# A nanobody against Immunity protein 35

Our target is Immunity protein 35 of a polymorphic toxin system from Actinomycetes.

Target sequence: MSGASPSPAQQRLIDVGVAYWRRMVSEEAPLGVELLPDDDAVVVSHAVRGGGRIYVAADESVLFAGSGAPPHEAIEVFRSGRRTPPEQFRPRDGRR

Starting nanobody, numbered sequentially along the chain: EVQLVESGGGLVQAGGSLRLSCVASGITIGDHVMAWYRQPPGNERDWVATILDSTTMYADSVKGRFTVSRDNAKNTLYLQMNSLEPEDTATYYCWDWDTLIWGQGTLVTVSS

Computed backbone of the complex, before any changes:
Amino acid sequence: MSGASPSPAQQRLIDVGVAYWRRMVSEEAPLGVELLPDDDAVVVSHAVRGGGRIYVAADESVLFAGSGAPPHEAIEVFRSGRRTPPEQFRPRDGRR
Amino acid sequence: EVQLVESGGGLVQAGGSLRLSCVASGITIGDHVMAWYRQPPGNERDWVATILDSTTMYADSVKGRFTVSRDNAKNTLYLQMNSLEPEDTATYYCWDWDTLIWGQGTLVTVSS
């Protein structure tokens, strides 16, 4: 957890990001949370090899950034308004 | 179906140049955020460059040597690689941020 408790609006965005992660990873996989108040957003991360970060915007749209995408790259893509279509969030066992 | 197909890899001497191509189908490449990543032998994929509308971004290790661009008429993403170093040896992949699709990769080997 971050050092500050999320507001109800922030908690809603966290729940969105967690739900998207759970489409791809087991219910037991640990997830981290980072608040981005300057962007009115949150980040939900799975900090393992093959994981990544899900940026959740105020309108509940999301951007997936794989673990190889540095934060500088990912935040610029997010701020541009680009988002990951929801149908892309599914188990990745057969997608090679 | 979305497909990304890289080409242009090969063996080149240090100091040399290569231009990689990524031909896309099933998307309009100019509407997407596109990127290049590379996977050195025995290592994880590392970010190389991203093109976002007309803005480009680069990893520090390639700034000034690599240039990402695209040709919307050919639906093709390019990576111009100059002043190549042995440390640039890797399989290079194009990546579509919007669809989360990877290409199959093209191998670049830079010999000293």
């Amino acid at each position: 957890m971050s050092g500050a408790s999320p507001s109800p609006a922030q908690q809603r965005l966290i729940d969105v990001g967690v739900a998207y992660w759970r489409r791809m990873v087991s219910e037991e996989a640990p997830l981290g949370v980072e608040l981005l108040p300057d962007d009115d957003a949150v980040v939900v991360s799975h900090a393992v090899r093959g994981g990544g970060r899900i940026y959740v915007a105020a309108d509940e749209s999301v951007l997936f950034a794989g673990s190889g995408a540095p934060p500088h790259e990912a935040i610029e893509v997010f701020r541009s308004g680009r988002r990951t279509p929801p149908e892309q969030f599914r188990p990745r066992d057969g997608r090679r | 179906e979305v497909q990304l197909v890289e080409s242009g890899g090969g063996l080149v001497q240090a100091g040399g140049s290569l231009r990689l191509s990524c031909v896309a189908s099933g998307i309009t490449i100019g509407d997407h955020v596109m990127a290049w990543y590379r996977q050195p032998p025995g290592n994880e994929r590392d970010w190389v460059a991203t093109i976002l509308d007309s803005t480009t971004m680069y990893a520090d290790s390639v700034k000034g040597r690599f240039t990402v661009s695209r040709d919307n008429a050919k639906n093709t993403l390019y990576l111009q690689m100059n002043s190549l170093e042995p440390e640039d040896t890797a399989t290079y992949y194009c990546w579509d941020w919007d669809t989360l699709i990877w290409g199959q990769g093209t191998l670049v080997t830079v010999s000293s």

Nothing here was assayed: every structure and every effect on binding is a model's prediction.

## The CDRs along the target's helix and R82 loop

We begin with the binder mutations D31G, L52I and L100G. D31, in CDR1, hydrogen bonds through its backbone to target R82. L52, in CDR2, rests against target S80, and L100, in CDR3, against target F64, T84 and Q88. The predicted affinity is an improvement over the starting design, so this becomes the parent sequence.

G31 keeps the bond to R82, which needs no side chain, and I52 shifts onto target E76 and V77. G100 only grazes Q88, and binder W97 loses contact with target A74. These contacts do not readily explain the gain.

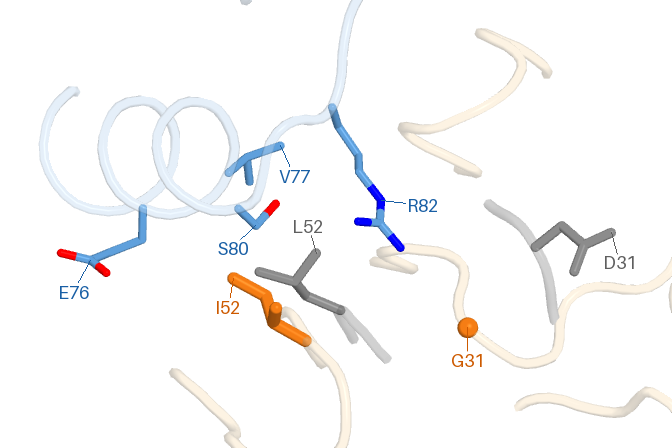
L52I and D31G near target E76, V77, S80 and R82, with old side chains in gray, new ones in orange and target residues in blue. Only one of the repeated predictions is pictured each time, with dashes for its possible hydrogen bonds; the text counts only contacts that most of the models share.

Next come D98E and T99S in CDR3. D98 lies against target R82 in a salt bridge, and the backbone of T99 hydrogen bonds to target Q88. In silico, affinity falls far below that of the parent sequence, which we keep. The model cannot place this variant reliably. Glutamate keeps the charge but adds length, and serine loses a branch, so salt-bridge geometry or loop shape may matter here.

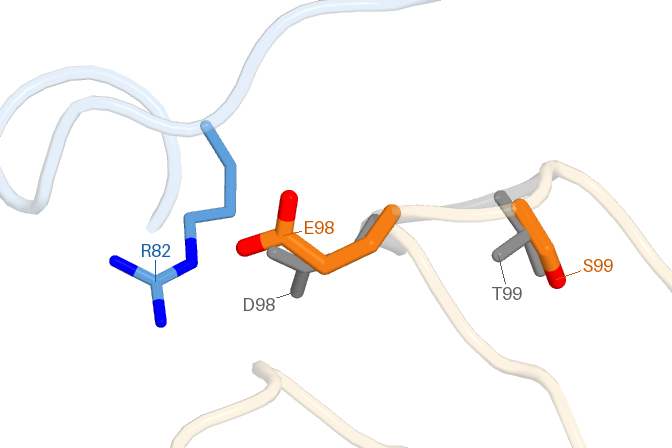
D98E and T99S beside target R82, overlaid on the parent's pose.

Now take V33F, T50I and I52L. V33, in CDR1, contacts target V77 and R82; T50, in CDR2, hydrogen bonds to target E73; and I52 meets target E76 and V77. Compared with the parent sequence, this binder shows a large predicted loss of affinity, and its pose is uncertain. Isoleucine has no hydroxyl to offer the carboxylate of E73, and phenylalanine may be too bulky for valine's place.

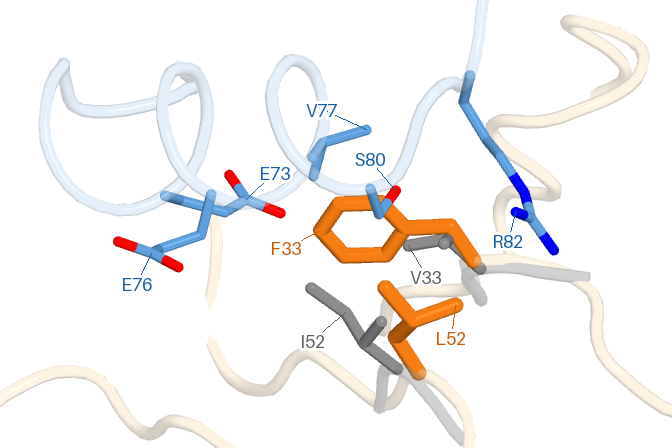
V33F and I52L, overlaid on the parent's pose, near target E73, E76, V77, S80 and R82.

Consider G31P, T50N and W97Y. G31 bonds to target R82 and T50 to target E73. W97, in CDR3, sits among target L63, A65, A69 and V77 while also hydrogen bonding to E73. Together, the mutations strongly disfavor binding in the model, and no dependable complex emerges. Tyrosine probably cannot match both the breadth of the indole and the position of its donor, though proline's rigidity or the change at 50 could also be responsible.

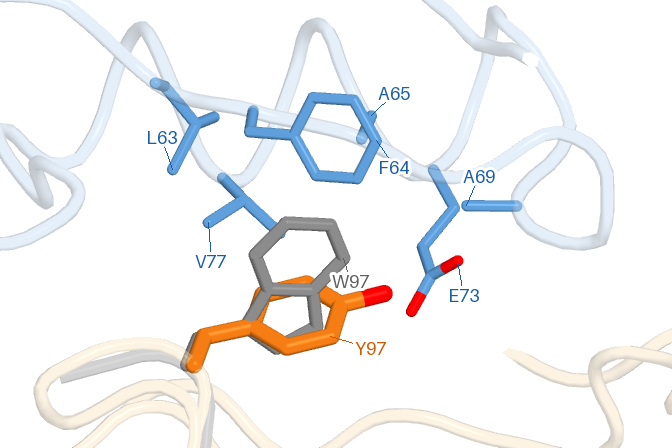
W97Y, overlaid on the parent's pose, among target L63, A65, A69, E73 and V77.

## CDR3 and the surface around target F64 and T84

D98V, T99S and G100T change consecutive CDR3 residues. D98 pairs with target R82, T99 bonds to target Q88, and G100 just brushes Q88. The predicted affinity marks a steep decline from the parent sequence. We have no trustworthy pose, but valine cannot form a salt bridge, which is a plausible part of the cost.

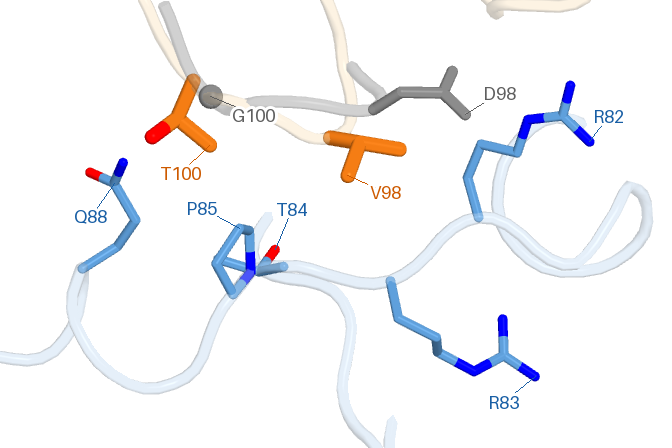
D98V and G100T, overlaid on the parent's pose, by target R82, T84, P85 and Q88.

The next design combines I52L and G100Y. I52 lies on target E76 and V77, while G100, with no side chain, hardly reaches target Q88. In silico, affinity improves greatly, and we adopt this design as the parent sequence.

L52 returns to target S80, and binder V33 lets go of target V77. Y100 spreads across target L63, F64, T84, P85 and Q88, hydrogen bonding to T84 and to the backbone of F64. Tyrosine seems to suit this mixed surface, offering a ring for the nonpolar parts and a hydroxyl for polar partners. It is the likelier source of the gain, although it is not tested apart from I52L.

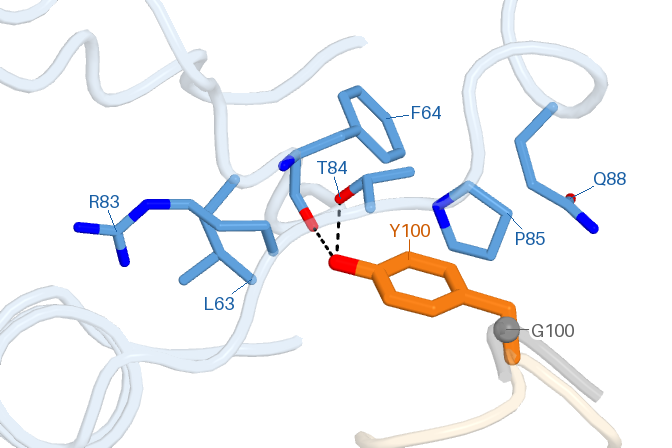
G100Y against target L63, F64, T84, P85 and Q88.

From this parent we make V33A, W97F and Y100A. V33 touches target R82, W97 bonds to target E73 amid nonpolar neighbors, and Y100 covers the surface around target F64 and T84. Against the parent sequence, the variant shows a large loss of computed affinity and no clear binding mode. Every mutation shrinks a side chain, and phenylalanine cannot donate to E73, so lost packing and lost hydrogen bonding probably add up.

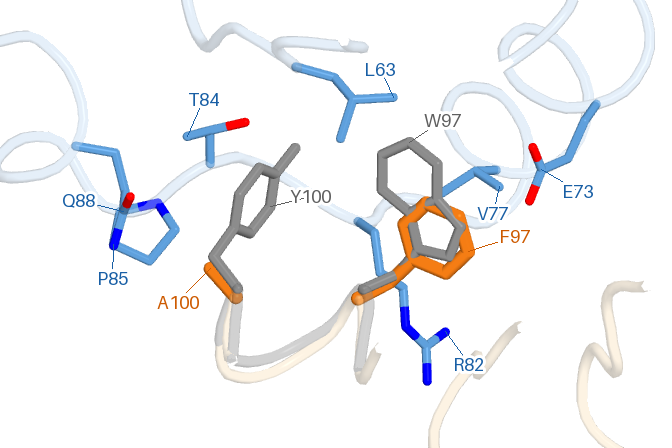
W97F and Y100A, overlaid on the parent's pose, near target L63, E73, V77, T84 and Q88.

## CDR1, CDR2 and their CDR3 neighbors

G31W and L52M alter the backbone partner of target R82 and the leucine against target S80. This pair is predicted to work heavily against binding, and the model finds no convincing arrangement. Tryptophan may crowd the area or restrict a backbone that glycine leaves flexible, but we cannot separate that from the methionine. Evidently an unchanged CDR3 is not enough.

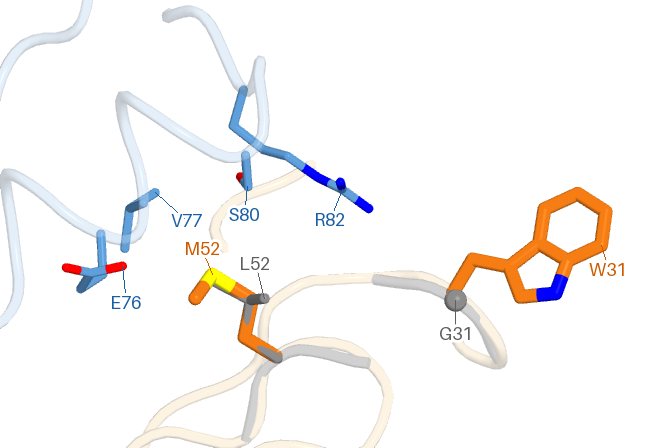
L52M and G31W, overlaid on the parent's pose, beside target E76, V77, S80 and R82.

We turn to L52I, T99H and Y100A. L52 meets target S80, T99 now only skims target P85 and Q88, and Y100 bonds to target F64 and T84. The affinity prediction is a sharp drop from the parent sequence.

Here we can inspect the contacts. I52 moves back to target E76 and V77, the backbone of H99 bonds to Q88, and A100 scarcely reaches T84. Binder V33, M57 and W97 pick up target V77, H72 and A74, respectively, while binder E44 leaves target R49. Those scattered gains apparently cannot replace the tyrosine's packing and hydrogen bonds.

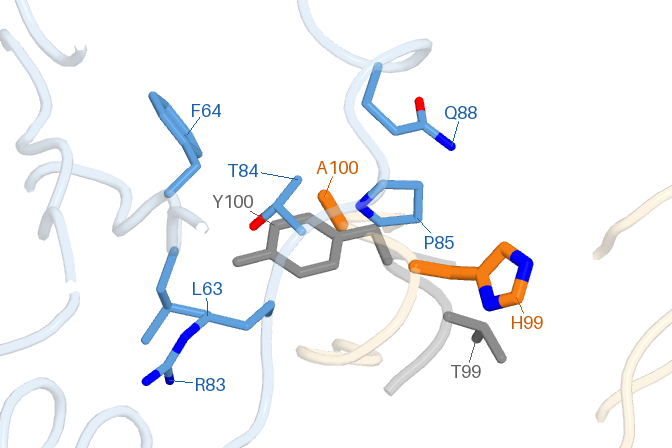
Y100A and T99H near target L63, F64, T84, P85 and Q88.

With V33D and W97M, we change the valine against target R82 and the tryptophan spanning target L63, E73 and V77. In silico, affinity declines severely, and the pose is unresolved. An aspartate near an arginine may sound attractive, but it could pay for being shielded from water without reaching a good salt bridge. Methionine, meanwhile, lacks both the flat ring and the donor of tryptophan.

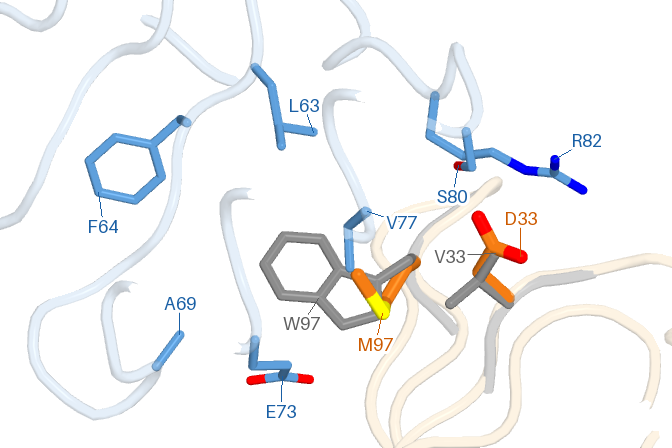
W97M and V33D, overlaid on the parent's pose, near target L63, E73, V77 and R82.

Next are V33S, L52R and Y100R, at residues that contact target R82, S80 and the F64 region, respectively. Relative to the parent sequence, the binder is expected to lose much of its affinity. Its placement is unreliable, so we can only infer a cause: polar and charged groups replace packing side chains, and the added positive charge may be unwelcome near target R82.

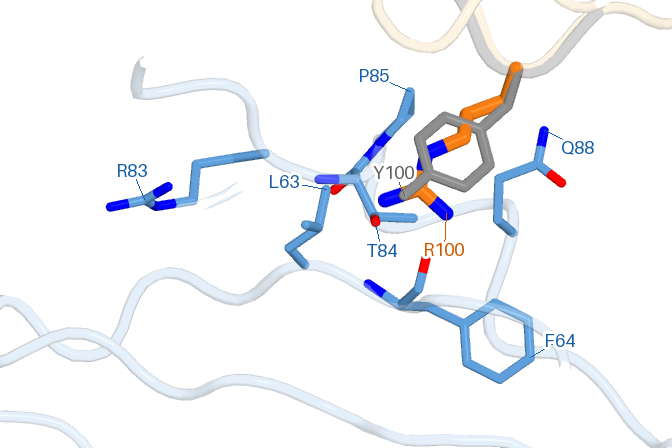
Y100R, overlaid on the parent's pose, by target L63, F64, R83, T84 and Q88.

## The CDR3 side chains facing target E73, R82 and Q88

Consider H32E, T99S and Y100F. H32, in CDR1, lightly touches target R82, T99 skims target P85 and Q88, and Y100 bonds to target F64 and T84. In the model, these mutations strongly disfavor binding and yield no settled pose. Phenylalanine keeps the ring and drops the hydroxyl, so it is tempting to blame lost hydrogen bonds. The other mutations leave that unproven.

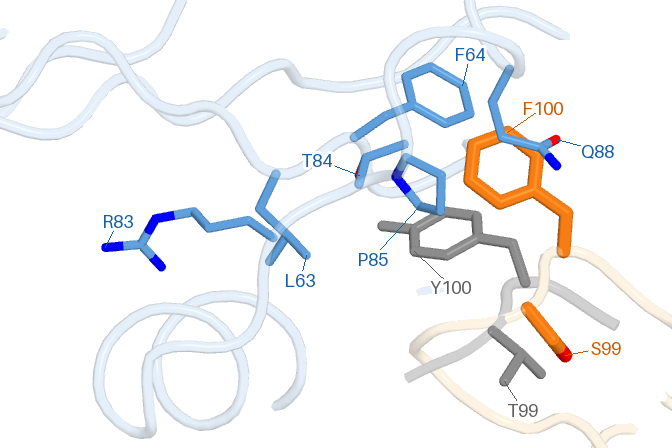
Y100F and T99S, overlaid on the parent's pose, near target F64, T84, P85 and Q88.

W97L, T99Q and Y100Q replace the tryptophan at target E73, the threonine near target Q88 and the tyrosine on target F64. Predicted affinity: far below the parent sequence, with a doubtful pose. Glutamine can hydrogen bond and leucine can pack, but neither offers a broad, rigid face, which these sites may need.

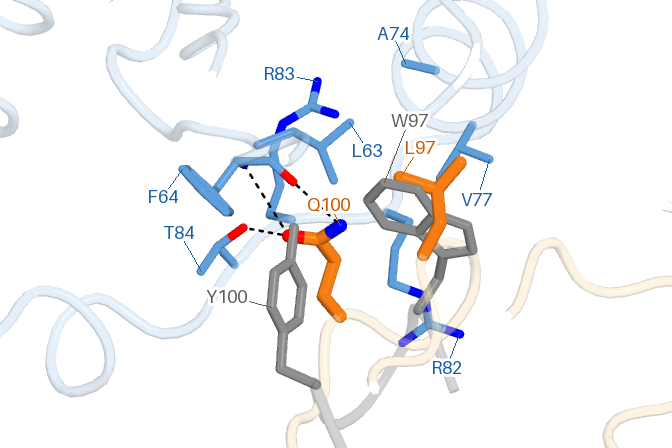
Y100Q and W97L near target L63, F64, A74, V77 and T84.

Now we try V33Y, W97M and Y100K. V33 lies on target R82, W97 on target L63, E73 and V77, and Y100 on target F64 and T84. The variant's computed affinity is much weaker than the parent's, and the model cannot settle on a complex. Flexible chains probably fill the two aromatic sites poorly, and a ring at 33 does not appear to compensate.

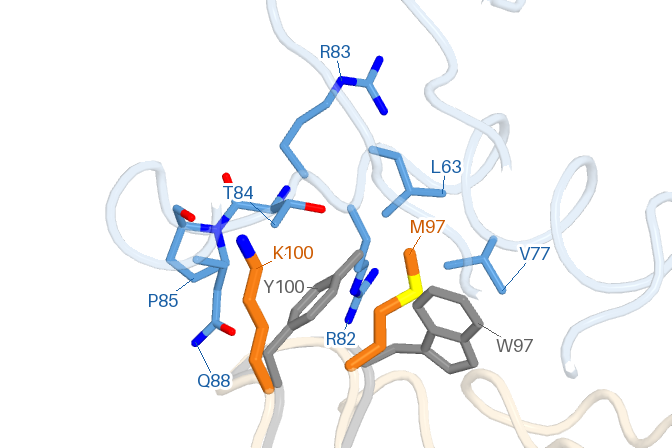
W97M and Y100K, overlaid on the parent's pose, near target L63, V77, R82, T84 and Q88.

T99S and Y100V change the threonine at the edge of target P85 and Q88 and the tyrosine that reaches across to target L63 and F64. Compared with the parent sequence, we see a large predicted loss of affinity.

S99 makes no persistent contact, and V100 meets only Q88. Valine seems too short to span the tyrosine's site and has no hydroxyl. Still, every design carrying T99S has fared badly, so the serine may contribute too.

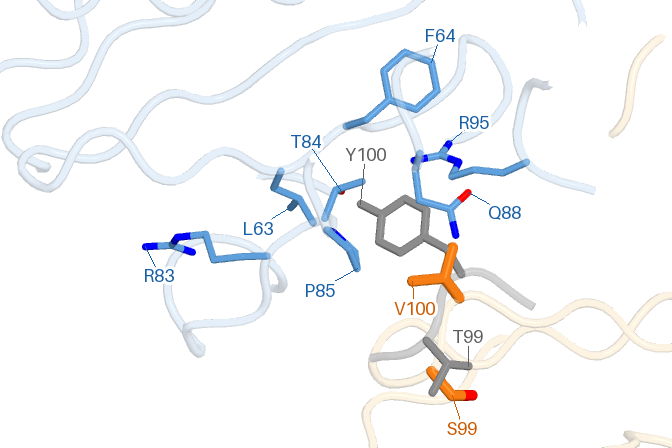
Y100V and T99S near target L63, F64, T84, P85 and Q88.

Take G31A, D98P and Y100L. G31 bonds to target R82, D98 forms the salt bridge with it, and Y100 lies over target F64 and T84. The combination is predicted to be very unfavorable for binding, with no credible pose. Proline removes the charge and constrains CDR3, while leucine lacks tyrosine's reach and hydroxyl; either could account for the loss.

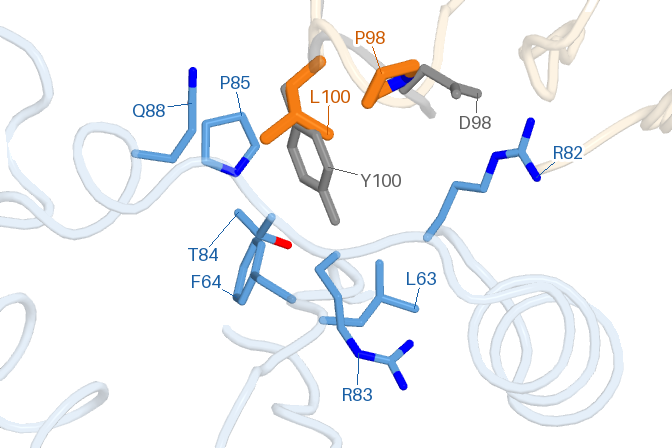
Y100L and D98P, overlaid on the parent's pose, near target F64, R82, T84 and Q88.

We come to T50H, M57Y and D98H. T50 bonds to target E73, M57 in CDR2 rests on target E73 and E76, and D98 pairs with target R82. The affinity forecast is a major decline from the parent sequence, and the binding mode is uncertain. Larger rings may crowd the target's helix, and histidine cannot supply the negative charge that complements R82.

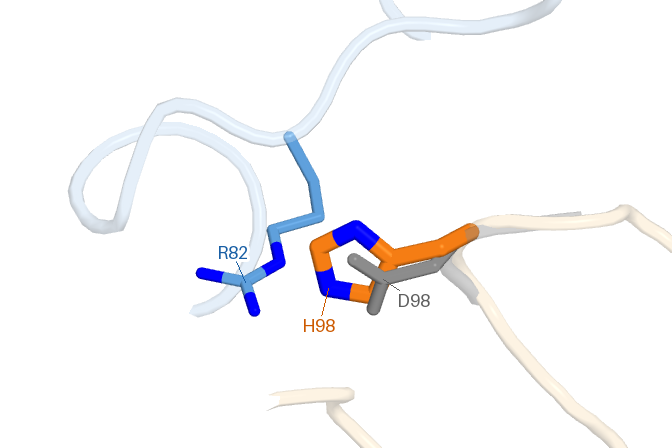
D98H beside target R82, overlaid on the parent's pose.

## What the target asks of a binder

The best design overall is the one made with I52L and G100Y: EVQLVESGGGLVQAGGSLRLSCVASGITIGGHVMAWYRQPPGNERDWVATILDSTTMYADSVKGRFTVSRDNAKNTLYLQMNSLEPEDTATYYCWDWDTYIWGQGTLVTVSS

Since position 52 has returned to leucine, it differs from the start only by D31G and L100Y. It is predicted to bind far better, and its modelled interface is confident.

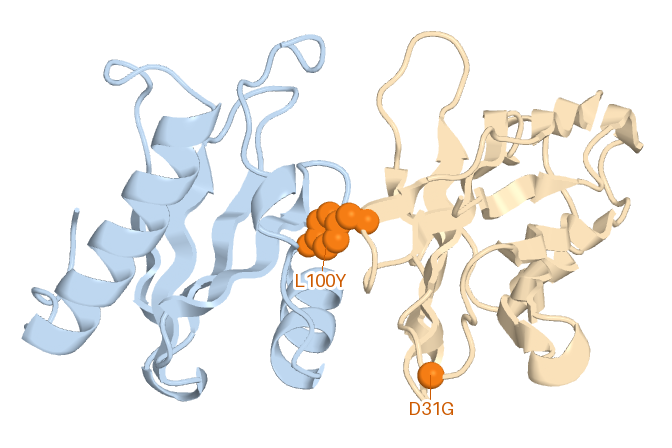
The final complex, with the target in pale blue, the binder in pale orange and side chains that differ from the start as orange spheres.

The predictions favor surrounding target E73 with hydrogen-bond donors: binder Y37, W47, T50 and W97. Tryptophan at 97 also covers target L63, A65, A69 and V77. At binder position 100, they favor tyrosine, which packs from target L63 and F64 across to P85 and Q88 and bonds to F64 and T84. Target R82 is met by a short acidic side chain at binder 98, a compact valine at 33 and the backbone of G31. Binder L52 and M57 add packing along the helix, and T99 is best left in place.

The predictions argue against replacing either W97 or Y100, disturbing the D98 salt bridge, or adding bulk or charge at binder positions 31, 33, 50 and 52. Because mutations always came in groups, and Y37 and W47 were never varied, these preferences are inferred from combinations and modelled contacts.